An antibody Fv against a bacterial ferredoxin

The target is a ferredoxin from Pseudomonadota, one of a family of small iron-sulfur proteins that carry electrons. The sequence used here may be a single domain of the protein.

Target sequence: MTTLTPESAQTTMTTMTVMPSGKSYEVATGTTLLKALQSVGEPIKSKCGGEAKCEACHVFVTSGRKTLSKIRPAENEKLDGMVGISSNSRLACQAVLGTEPITVELIA

The site is a patch of loops and short helical stretches that mixes charged and nonpolar side chains. The binder is an antibody Fv, made of a heavy-chain and a light-chain variable domain.

Starting design: VH: QVQLVQSGAEVKKPGASVKVSCKASGYTFTDHNINWVRQAPGQGLEWMGDIDPRLGLAQYDKKFQGRVTMTRDTSISTAYMELSRLRSDDTAVYYCAREEFEGDMPGGMDVWGQGTTVTVSS VL: DIQMTQSPSFLSASVGDRVTITCRASQGISKALAWYQQKPEKAPKRLIYAASNLASGVPSRFSGSGSGTEFTLTISSLQPEDFATYYCQQSYDNLLTFGQGTKLEIK

Computed backbone of the complex, before any changes:
């Protein structure tokens, strides 16, 4: 059996399922969730250019949240000051896609 | 005993590539990010990027984007950094370092490899 | 990018002196700051993490303080083995950065 090791993290793909649209996409690992959502044309907002300084890119990751990059202090501090967050909340500009499938719920 | 052991010194010509390995032992390899940091002669420390070995997830400083690739092989607890299109100012010691988290707070790089000297000359 | 600026870049001191090295971040980084010691031809060694927590095996004469944008490393009574270069490093966002270093030499 050949061990599957990506030649580059940038070339490995994963499945991103987006709610409420219900659509699934193949997206590159190692990109931010924000860039992945924008690349497939899903309606995701961003006001601060991906710097974790606004709440516009807030999403809920309802499946596969542990495959995403760890939350660092910048993101945690922003989330902690927001209304309407849950344990599934991420700022899409800070969350980097890993190799396992995820489900993301966009906020209207 | 937590340990990171790196591959040996390399001498390369401009335009070539180099791939440095970093073998981890004494801990669960997939529990910690591996950072790559370089230091040119007489200069300070320069962060290049990191990899999450559980996910195969890499992030790079923008000055290396497009030239650096960070990978891992979990079956042998080894991380790799490959730098392409080398030029003389890439001459440096390249370190791998394990990142520690205490809960949600990053604790910095608690364990370092011995360093790998890469010399780029014509 | 979050820029980390150390001062002084160079410091000359005697055994037994109290020395302070400072690190300033270009934006608030809370307490996401580590300090490292590096001796010539050696890998860096972590001294302090989360701005003020002493790493395991590090002598108690080392201490860190600060939050937000300004941080200090203090060596309360300088020992011969403390002559080295010291670096701060932020882990606040996804792009980690080091200060430029402070070289501490014996007077």
């Amino acid at each position: 059996m050949t061990t599957l090791t990506p030649e580059s993290a940038q070339t490995t793909m994963t499945t991103m399922t987006v709610m409420p649209s219900g659509k699934s996409y193949e997206v590159a690992t190692g990109t931010t969730l924000l860039k992945a959502l924008q690349s497939v044309g899903e309606p995701i907002k961003s006001k601060c250019g991906g710097e974790a300084k606004c709440e516009a890119c807030h999403v809920f990751v309802t499946s596969g949240r542990k495959t995403l990059s760890k939350i660092r202090p910048a993101e945690n501090e922003k989330l902690d000051g927001m209304v309407g967050i849950s344990s599934n909340s991420r700022l899409a500009c800070q969350a980097v896609l890993g190799t396992e499938p995820i489900t993301v719920e966009l906020i209207a | 005993q937590v340990q990171l052991v790196q591959s040996g010194a390399e001498v390369k010509k401009p335009g070539a590539s180099v791939k440095v390995s970093c073998k981890a032992s004494g801990y669960t390899f997939t529990d910690h990010n591996i950072n790559w940091v370089r230091q040119a002669p007489g200069q300070g420390l320069e962060w290049m990027g990191d990899i999450d070995p559980r996910l195969g997830l890499a992030q790079y400083d923008k000055k290396f984007q497009g030239r650096v690739t960070m990978t891992r092989d979990t079956s042998i607890s080894t991380a790799y950094m490959e730098l392409s299109r080398l030029r003389s100012d890439d001459t440096a010691v390249y370190y791998c370092a394990r990142e520690e988290f205490e809960g949600d707070m990053p604790g910095g790089m608690d364990v370092w490899g011995q360093g790998t000297t890469v010399t780029v000359s014509s | 990018d979050i820029q980390m600026t150390q001062s002084p870049s160079f410091l000359s001191a005697s055994v037994g002196d109290r020395v302070t090295i400072t690190c300033r971040a270009s934006q608030g980084i809370s307490k996401a700051l580590a300090w490292y010691q590096q001796k010539p031809e050696k890998a860096p060694k972590r001294l302090i993490y989360a701005a003020s927590n002493l790493a395991s095996g590090v002598p108690s004469r080392f201490s860190g303080s600060g939050s937000g944008t300004e941080f200090t490393l203090t060596i309360s009574s300088l020992q011969p083995e403390d002559f080295a270069t010291y670096y701060c490093q932020q882990s606040y966002d996804n792009l980690l950065t080091f200060g430029q270093g402070t070289k501490l030499e014996i007077k």

Nothing here comes from an experiment: the structures and all effects on binding are computed. Residues are numbered sequentially along each chain, without an antibody numbering scheme.

In the starting model, heavy-chain Glu99 forms a salt bridge with target Arg72. Nearby in CDR-H3, heavy-chain Phe101 lies against target Lys70 and Arg72, and heavy-chain Pro106 against target Pro73. CDR-H2 covers target Gly30, Val96 and Gly98, while the light chain meets the stretch from target Arg72 to Glu77. Each mutant is made from the template, meaning the best design so far, and compared with it.

1. Heavy-chain Ala58 to Glu, light-chain Ser30 to Pro and light-chain Tyr92 to Lys are together expected to reduce affinity sharply. In the template, light-chain Ser30 in CDR-L1 and Tyr92 in CDR-L3 hydrogen-bond to target Glu77, and the tyrosine also rests on target Pro73 and Ala74. Heavy-chain Ala58 has no stable contact. The mutant cannot be placed reliably, but proline lacks the hydroxyl and lysine the ring, so the light chain plausibly loses its hold.

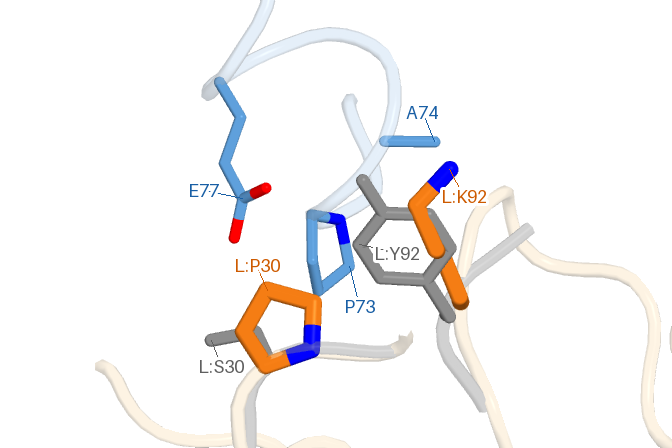
Light-chain Tyr92 to Lys and Ser30 to Pro are laid onto the template's pose, with old side chains gray, new ones orange, and target Pro73, Ala74 and Glu77 blue. Only one of the repeated predictions is pictured each time, with dashes for its possible hydrogen bonds; the description keeps to bonds found in a majority of the models.

2. With heavy-chain Asp31 to Ser, Arg54 to Gly and Phe101 to Tyr, predicted affinity is about the same, and the template stays. Heavy-chain residue 31 grazes target Lys70 either way, and the glycine gives up only a marginal contact with target Lys66. The tyrosine still lies on target Lys70, though no longer on Arg72. Keeping an aromatic ring while altering peripheral contacts appears to cost little.

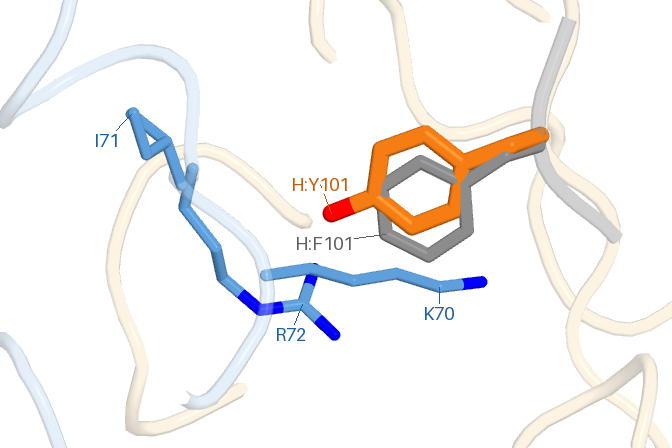
Heavy-chain Phe101 to Tyr is shown beside target Lys70, Ile71 and Arg72.

3. The mutant carrying heavy-chain Arg54 to Glu, Leu55 to Ser and Glu99 to Tyr scores below the template. It removes the carboxylate that pairs with target Arg72, replaces the leucine resting on target Gly98 with a small polar residue, and reverses a charge near target Lys66. The lost salt bridge is a reasonable suspect, but the pose is uncertain and the mutations cannot be separated.

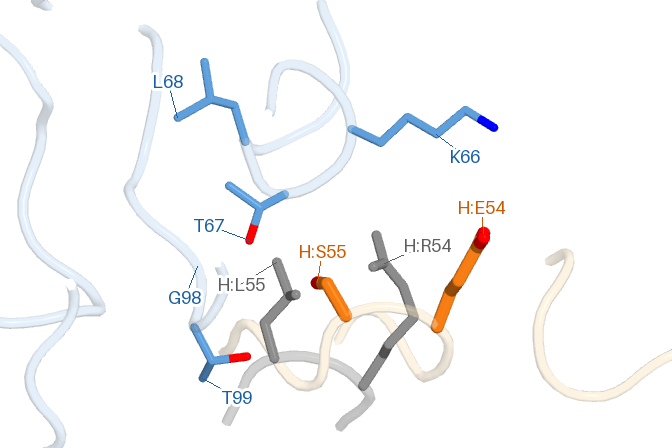
Heavy-chain Leu55 to Ser and Arg54 to Glu appear with target Lys66, Thr67, Leu68 and Gly98.

4. Heavy-chain Gly56 to Asn with Phe101 to Trp is expected to enhance affinity, and this mutant becomes the template. Heavy-chain residue 56, in CDR-H2, makes no lasting contact before or after. The tryptophan lies on target Lys70 and Arg72 as the phenylalanine does, and its larger ring may cover those long, cationic side chains better. The pose also shifts, however, so this comparison cannot credit either mutation alone.

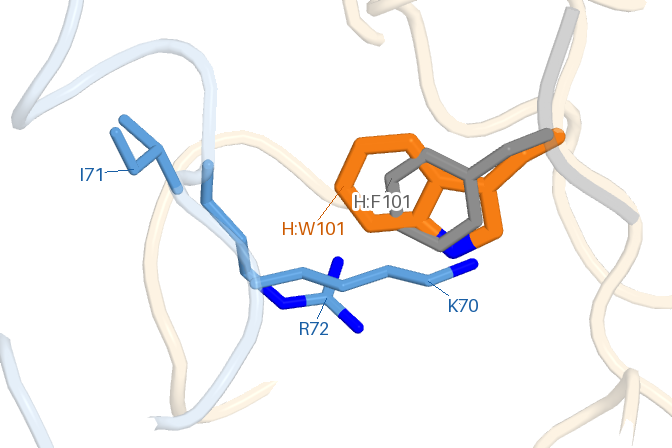
Heavy-chain Phe101 to Trp is drawn against target Lys70, Ile71 and Arg72.

5. Heavy-chain Asp104 to Ile and light-chain Asp93 to Glu leave predicted affinity essentially unchanged and are not kept. Old and new side chains alike only brush the target, at Asn76 for the heavy-chain position and at Arg72 and Ala74 for the light-chain one. Both seem to sit at the rim, where these replacements find nothing more to engage.

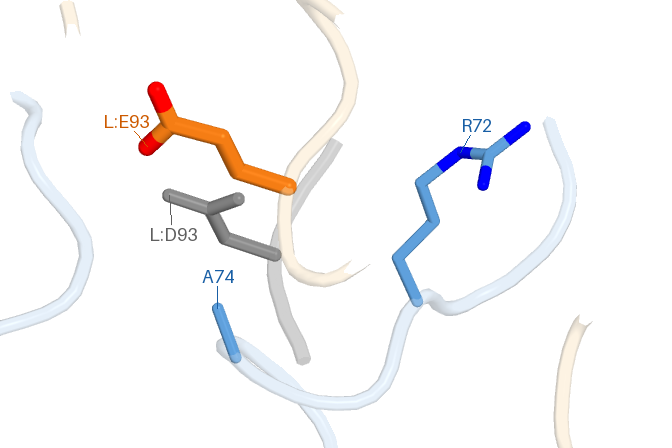
Light-chain Asp93 to Glu is shown near target Arg72 and Ala74.

6. Heavy-chain Glu99 to Tyr, on its own, is expected to hurt badly. The glutamate's negative charge complements target Arg72, whereas a neutral, bulky phenol cannot form that salt bridge and may not fit the space. No dependable pose emerges. Since nothing else changes, the loss belongs to this position, and it suggests that the charge pair anchors CDR-H3.

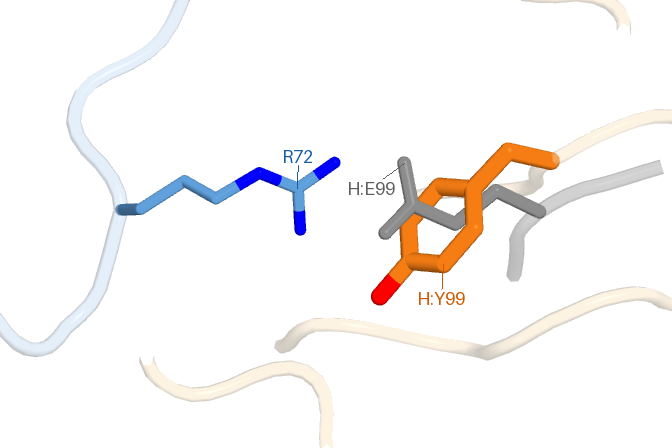
Heavy-chain Glu99 to Tyr appears with target Arg72.

7. Combining heavy-chain Glu99 to Asp with light-chain Ser30 to Asn and Tyr92 to Arg gives a far lower predicted affinity. The binding geometry is unresolved, so any explanation rests on the template. Aspartate keeps the charge but is a methylene shorter and may not reach target Arg72. Arginine could in principle pair with target Glu77, yet it gives up the ring lying on target Pro73 and Ala74. The combination leaves open whether aspartate alone would be tolerated.

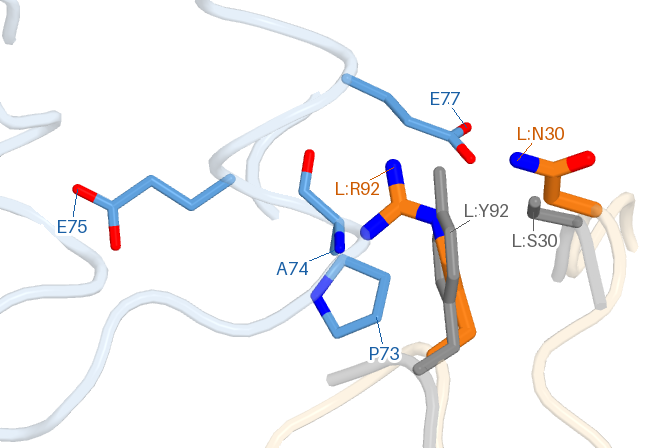
Light-chain Tyr92 to Arg and Ser30 to Asn are overlaid on the template's pose near target Pro73, Ala74, Glu75 and Glu77.

8. With heavy-chain Gly103 to Tyr and Pro106 to Ile, plus light-chain Ser91 to Thr, the mutant scores far below the template. Beforehand, the proline rests on target Pro73, the serine makes a backbone hydrogen bond to target Arg72, and the glycine has no regular partner. Afterwards the Fv has no convincing placement. Glycine and proline strongly influence loop shape, so a distorted CDR-H3 is one possibility, and crowding by the larger side chains is another.

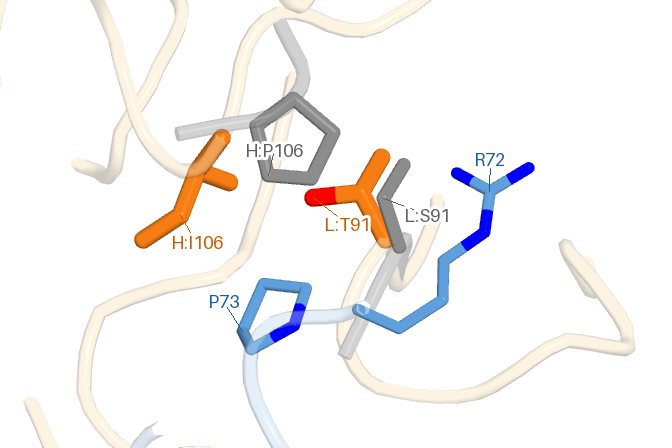
Heavy-chain Pro106 to Ile and light-chain Ser91 to Thr are drawn with target Arg72 and Pro73.

9. Light-chain Asn94 to Trp scores level with the template, so the asparagine stays. It skims target Arg72 and Gln94, while the tryptophan skims only the arginine. There appears to be room for a large ring in this part of CDR-L3, but the ring finds no surface to settle on.

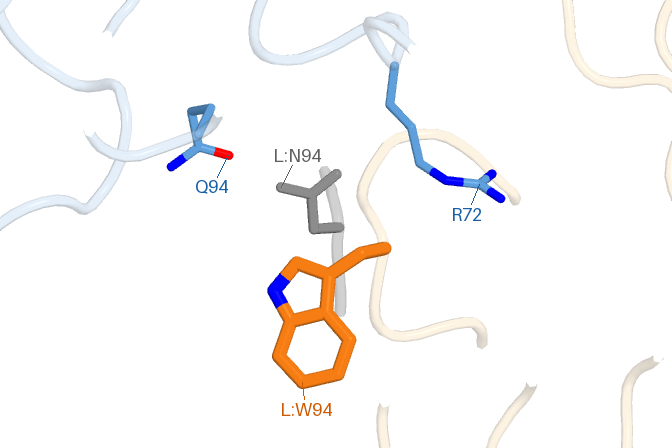
Light-chain Asn94 to Trp is shown beside target Arg72 and Gln94.

10. Light-chain Ala32 to Lys is expected to reduce affinity greatly. This CDR-L1 alanine only just reaches target Pro73, and the mutant yields no trustworthy pose. A long, charged side chain may crowd the interface or bring positive charge too near target Arg72. A residue with little contact can evidently still matter, perhaps by being small.

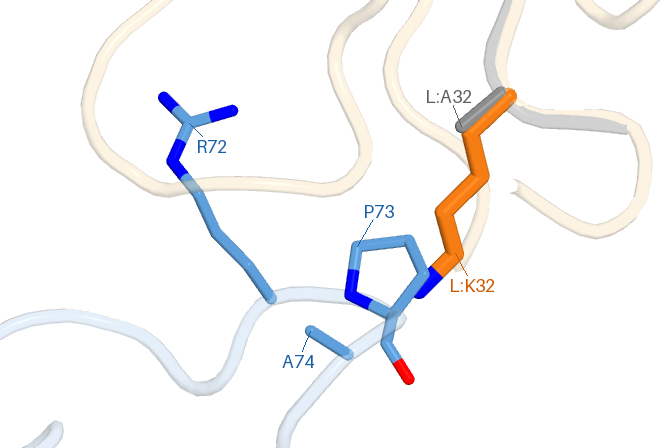
Light-chain Ala32 to Lys is laid onto the template's pose beside target Arg72, Pro73 and Ala74.

11. After light-chain Gln27 to Tyr and Tyr92 to Val, predicted affinity is much lower. The glutamine has only a glancing contact with target Lys53. Light-chain Tyr92, by contrast, spans target Pro73, Ala74 and Glu77, and valine has neither its reach nor its hydroxyl. Losing that tyrosine is the likelier cause and fits mutants 1 and 7, although the new pose is uncertain and each case includes other mutations.

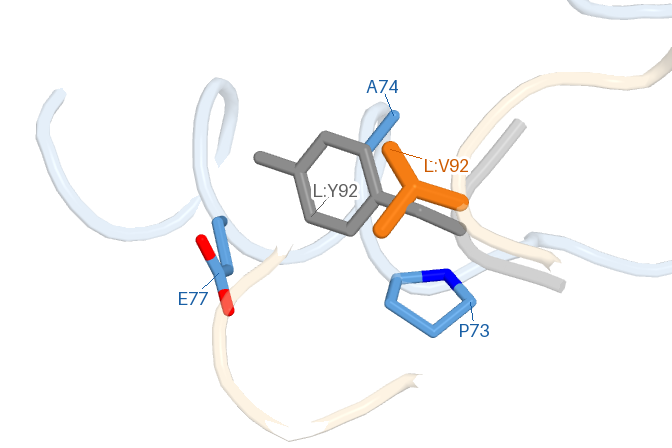
Light-chain Tyr92 to Val is superposed on the template's pose with target Pro73, Ala74 and Glu77.

12. Heavy-chain Leu57 to Met, Gln59 to Val and Trp101 to Glu are jointly expected to hurt. In this template the leucine sits against target Ser69, Val96 and Leu97, and the glutamine grazes target Val96. Glutamate might look a natural partner for target Lys70 and Arg72, but it lacks the broad face that tryptophan lays against them. That may explain the loss, though without a reliable pose the CDR-H2 mutations remain suspects too.

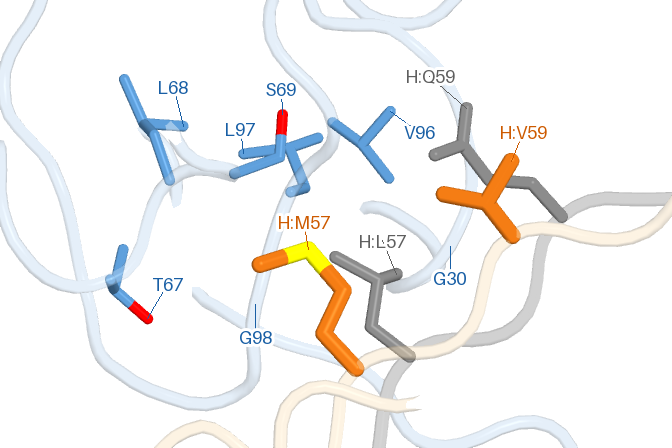
Heavy-chain Leu57 to Met and Gln59 to Val appear with target residues including Gly30, Ser69, Val96 and Leu97.

13. Taken alone, heavy-chain Pro106 to Ile scores below the template. Close contact with target Pro73 gives way to a light touch on target Arg72 and Pro73, and the pose shifts. Light-chain Asp93 gains a backbone hydrogen bond to target Arg72, and light-chain Asn94 settles against the same arginine, but these gains apparently do not compensate. Proline probably offers both a compact fit and a restrained loop.

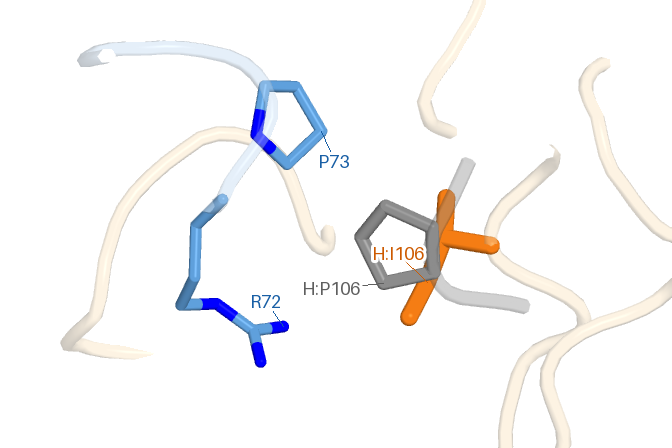
Heavy-chain Pro106 to Ile is shown next to target Arg72 and Pro73.

14. Heavy-chain Asp31 to Ser, together with light-chain Gln27 to Ser and Asp93 to Asn, lowers predicted affinity steeply. All the original residues are peripheral: the first lies near target Lys70, the second near target Lys53, and the third near target Arg72 and Ala74. The mutant has no well-defined pose, and the same heavy-chain mutation is tolerated within mutant 2. The contacts do not explain so large a loss.

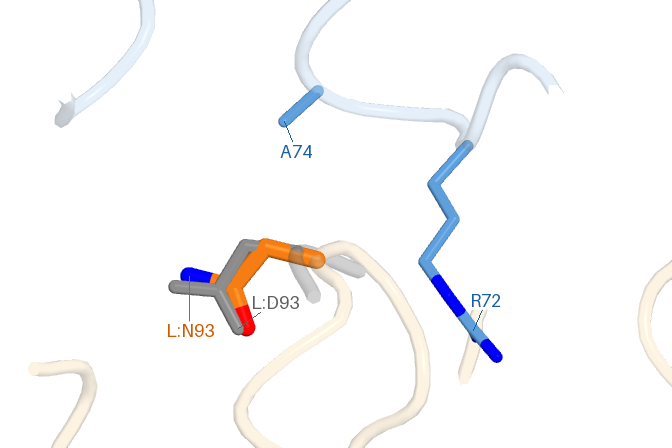
Light-chain Asp93 to Asn is overlaid on the template's pose near target Arg72 and Ala74.

15. Heavy-chain Leu57 to Tyr and Trp101 to Phe, with light-chain Asp93 to Thr, are expected to help, and all pass into the new template. Heavy-chain residue 57 keeps target Val96 while trading target Ser69 and Leu97 for Gly30. The phenylalanine still lies on target Lys70 and Arg72, and the threonine remains marginal. Elsewhere, heavy-chain Arg54 gains hydrogen bonds to the backbone of target Thr67 and Leu68, and heavy-chain Leu55 meets target Val96. A better-seated CDR-H2 could account for the gain, but no single mutation can claim it.

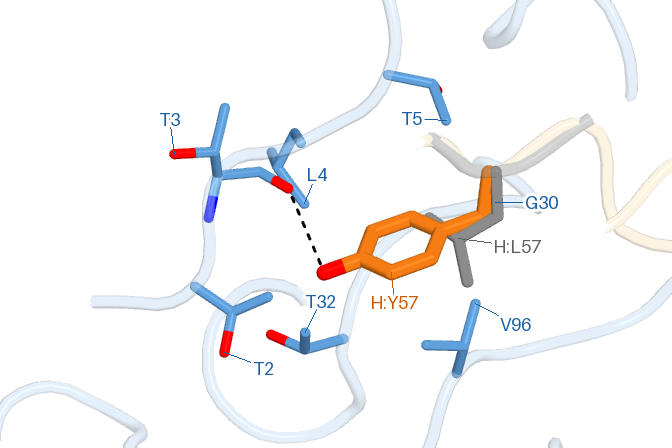
Heavy-chain Leu57 to Tyr is shown with the old binder laid onto the new pose, near target Gly30, Thr32, Val96 and the stretch from Thr2 to Thr5.

16. With heavy-chain Phe101 to Trp as the only mutation, predicted affinity is higher, and the mutant becomes the template. The partners remain target Lys70 and Arg72. This time the benefit belongs to the tryptophan, in keeping with mutant 4. Its broader, electron-rich indole presumably suits the aliphatic stems and positive ends of those side chains better than a phenyl ring does.

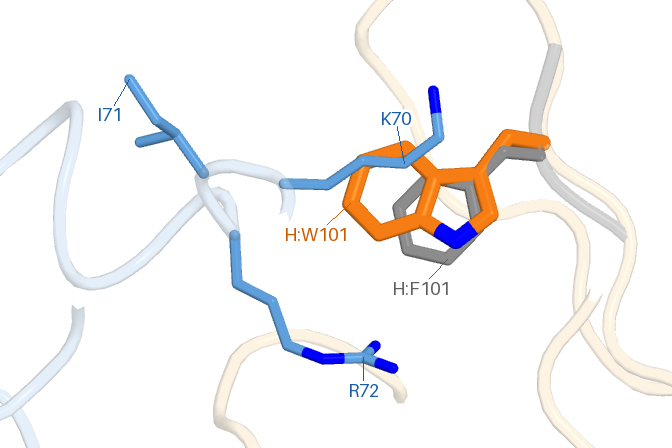
Heavy-chain Phe101 to Trp appears alongside target Lys70, Ile71 and Arg72.

17. Heavy-chain Arg54 to His, Leu55 to Asp and Pro106 to Asn are expected to reduce affinity severely. Each replaces a residue engaged in the template: the arginine bonds to the target backbone, the leucine lies on target Ser69 and Val96, and the proline meets target Pro73. The mutant cannot be positioned with confidence. Putting charged or polar groups against valine and proline probably costs hydration with little in return.

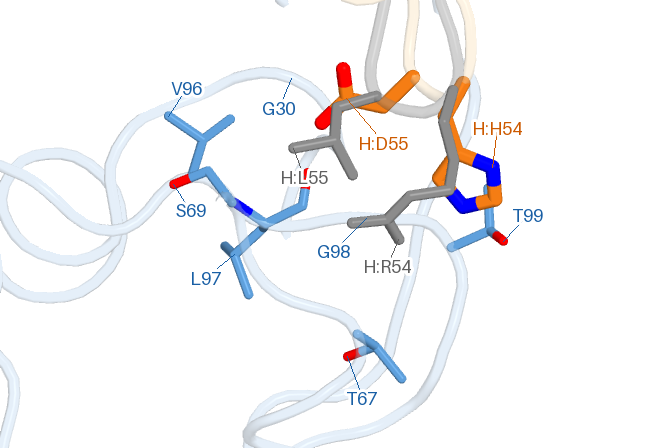
Heavy-chain Leu55 to Asp and Arg54 to His are laid onto the template's pose among target residues including Thr67, Ser69, Val96 and Gly98.

18. By itself, heavy-chain Arg54 to His scores below the template. Arginine donates hydrogen bonds to the backbone of target Thr67 and Leu68, whereas histidine, probably too short, makes no persistent contact. Glycine is tolerated here in mutant 2, but in that template the arginine has not yet formed these bonds. Its value seems to depend on how CDR-H2 sits.

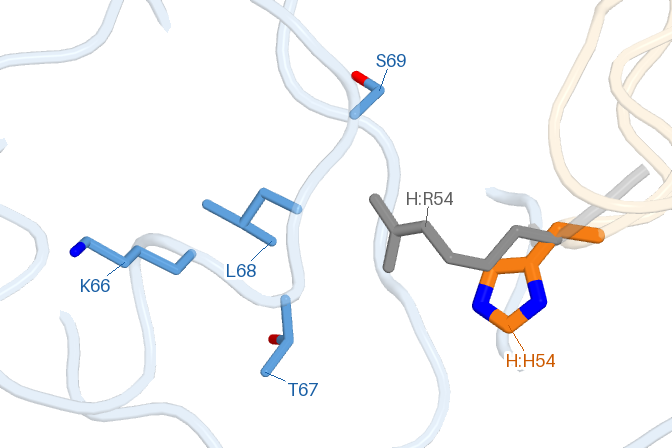
Heavy-chain Arg54 to His is drawn with target Lys66, Thr67, Leu68 and Ser69.

The best design overall is mutant 16. It differs from the start by heavy-chain Gly56 to Asn, Leu57 to Tyr and Phe101 to Trp, and by light-chain Asp93 to Thr. Its predicted affinity is far higher than the starting design's, and its interface is modelled with moderate confidence.

Final design: VH: QVQLVQSGAEVKKPGASVKVSCKASGYTFTDHNINWVRQAPGQGLEWMGDIDPRLNYAQYDKKFQGRVTMTRDTSISTAYMELSRLRSDDTAVYYCAREEWEGDMPGGMDVWGQGTTVTVSS VL: DIQMTQSPSFLSASVGDRVTITCRASQGISKALAWYQQKPEKAPKRLIYAASNLASGVPSRFSGSGSGTEFTLTISSLQPEDFATYYCQQSYTNLLTFGQGTKLEIK

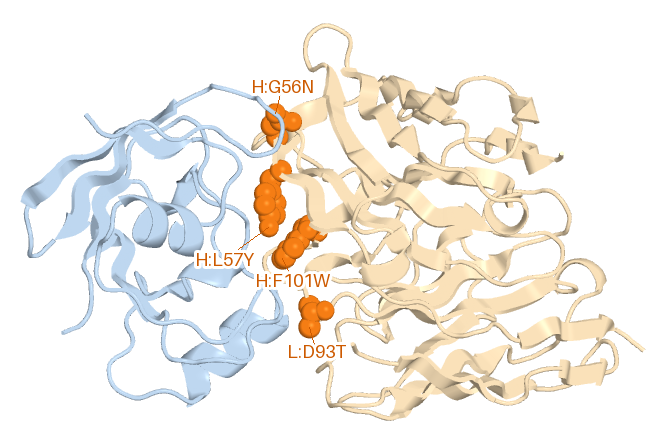
The whole final complex is shown with the target pale blue, the binder pale orange, and the side chains that differ from the start as orange spheres.

The predictions favor a binder organized around target Arg72 and Pro73. In CDR-H3, that means a glutamate at heavy-chain 99 for the salt bridge, a large aromatic at heavy-chain 101, preferably tryptophan, across target Lys70 and Arg72, and a proline at heavy-chain 106 against target Pro73. In CDR-H2, they favor arginine at heavy-chain 54 once it can reach the backbone of target Thr67 and Leu68. Each of these preferences is supported by a single mutation.

Less directly, they favor leucine and tyrosine at heavy-chain 55 and 57 over target Val96, and tyrosine at light-chain 92, which covers target Pro73, pairs backbone to backbone with target Ala74, and hydrogen-bonds to target Glu77. Light-chain Ser91 and Asn94 add hydrogen bonds to target Arg72 in the final model, the asparagine also reaching target Gln94, though neither side chain is shown to be essential. The predictions argue against placing lysine at light-chain 32, where a small residue seems to fit, against giving up the salt bridge or the CDR-H3 proline, and against exchanging the aromatic contacts for charged side chains, even when the new charge looks complementary to the target.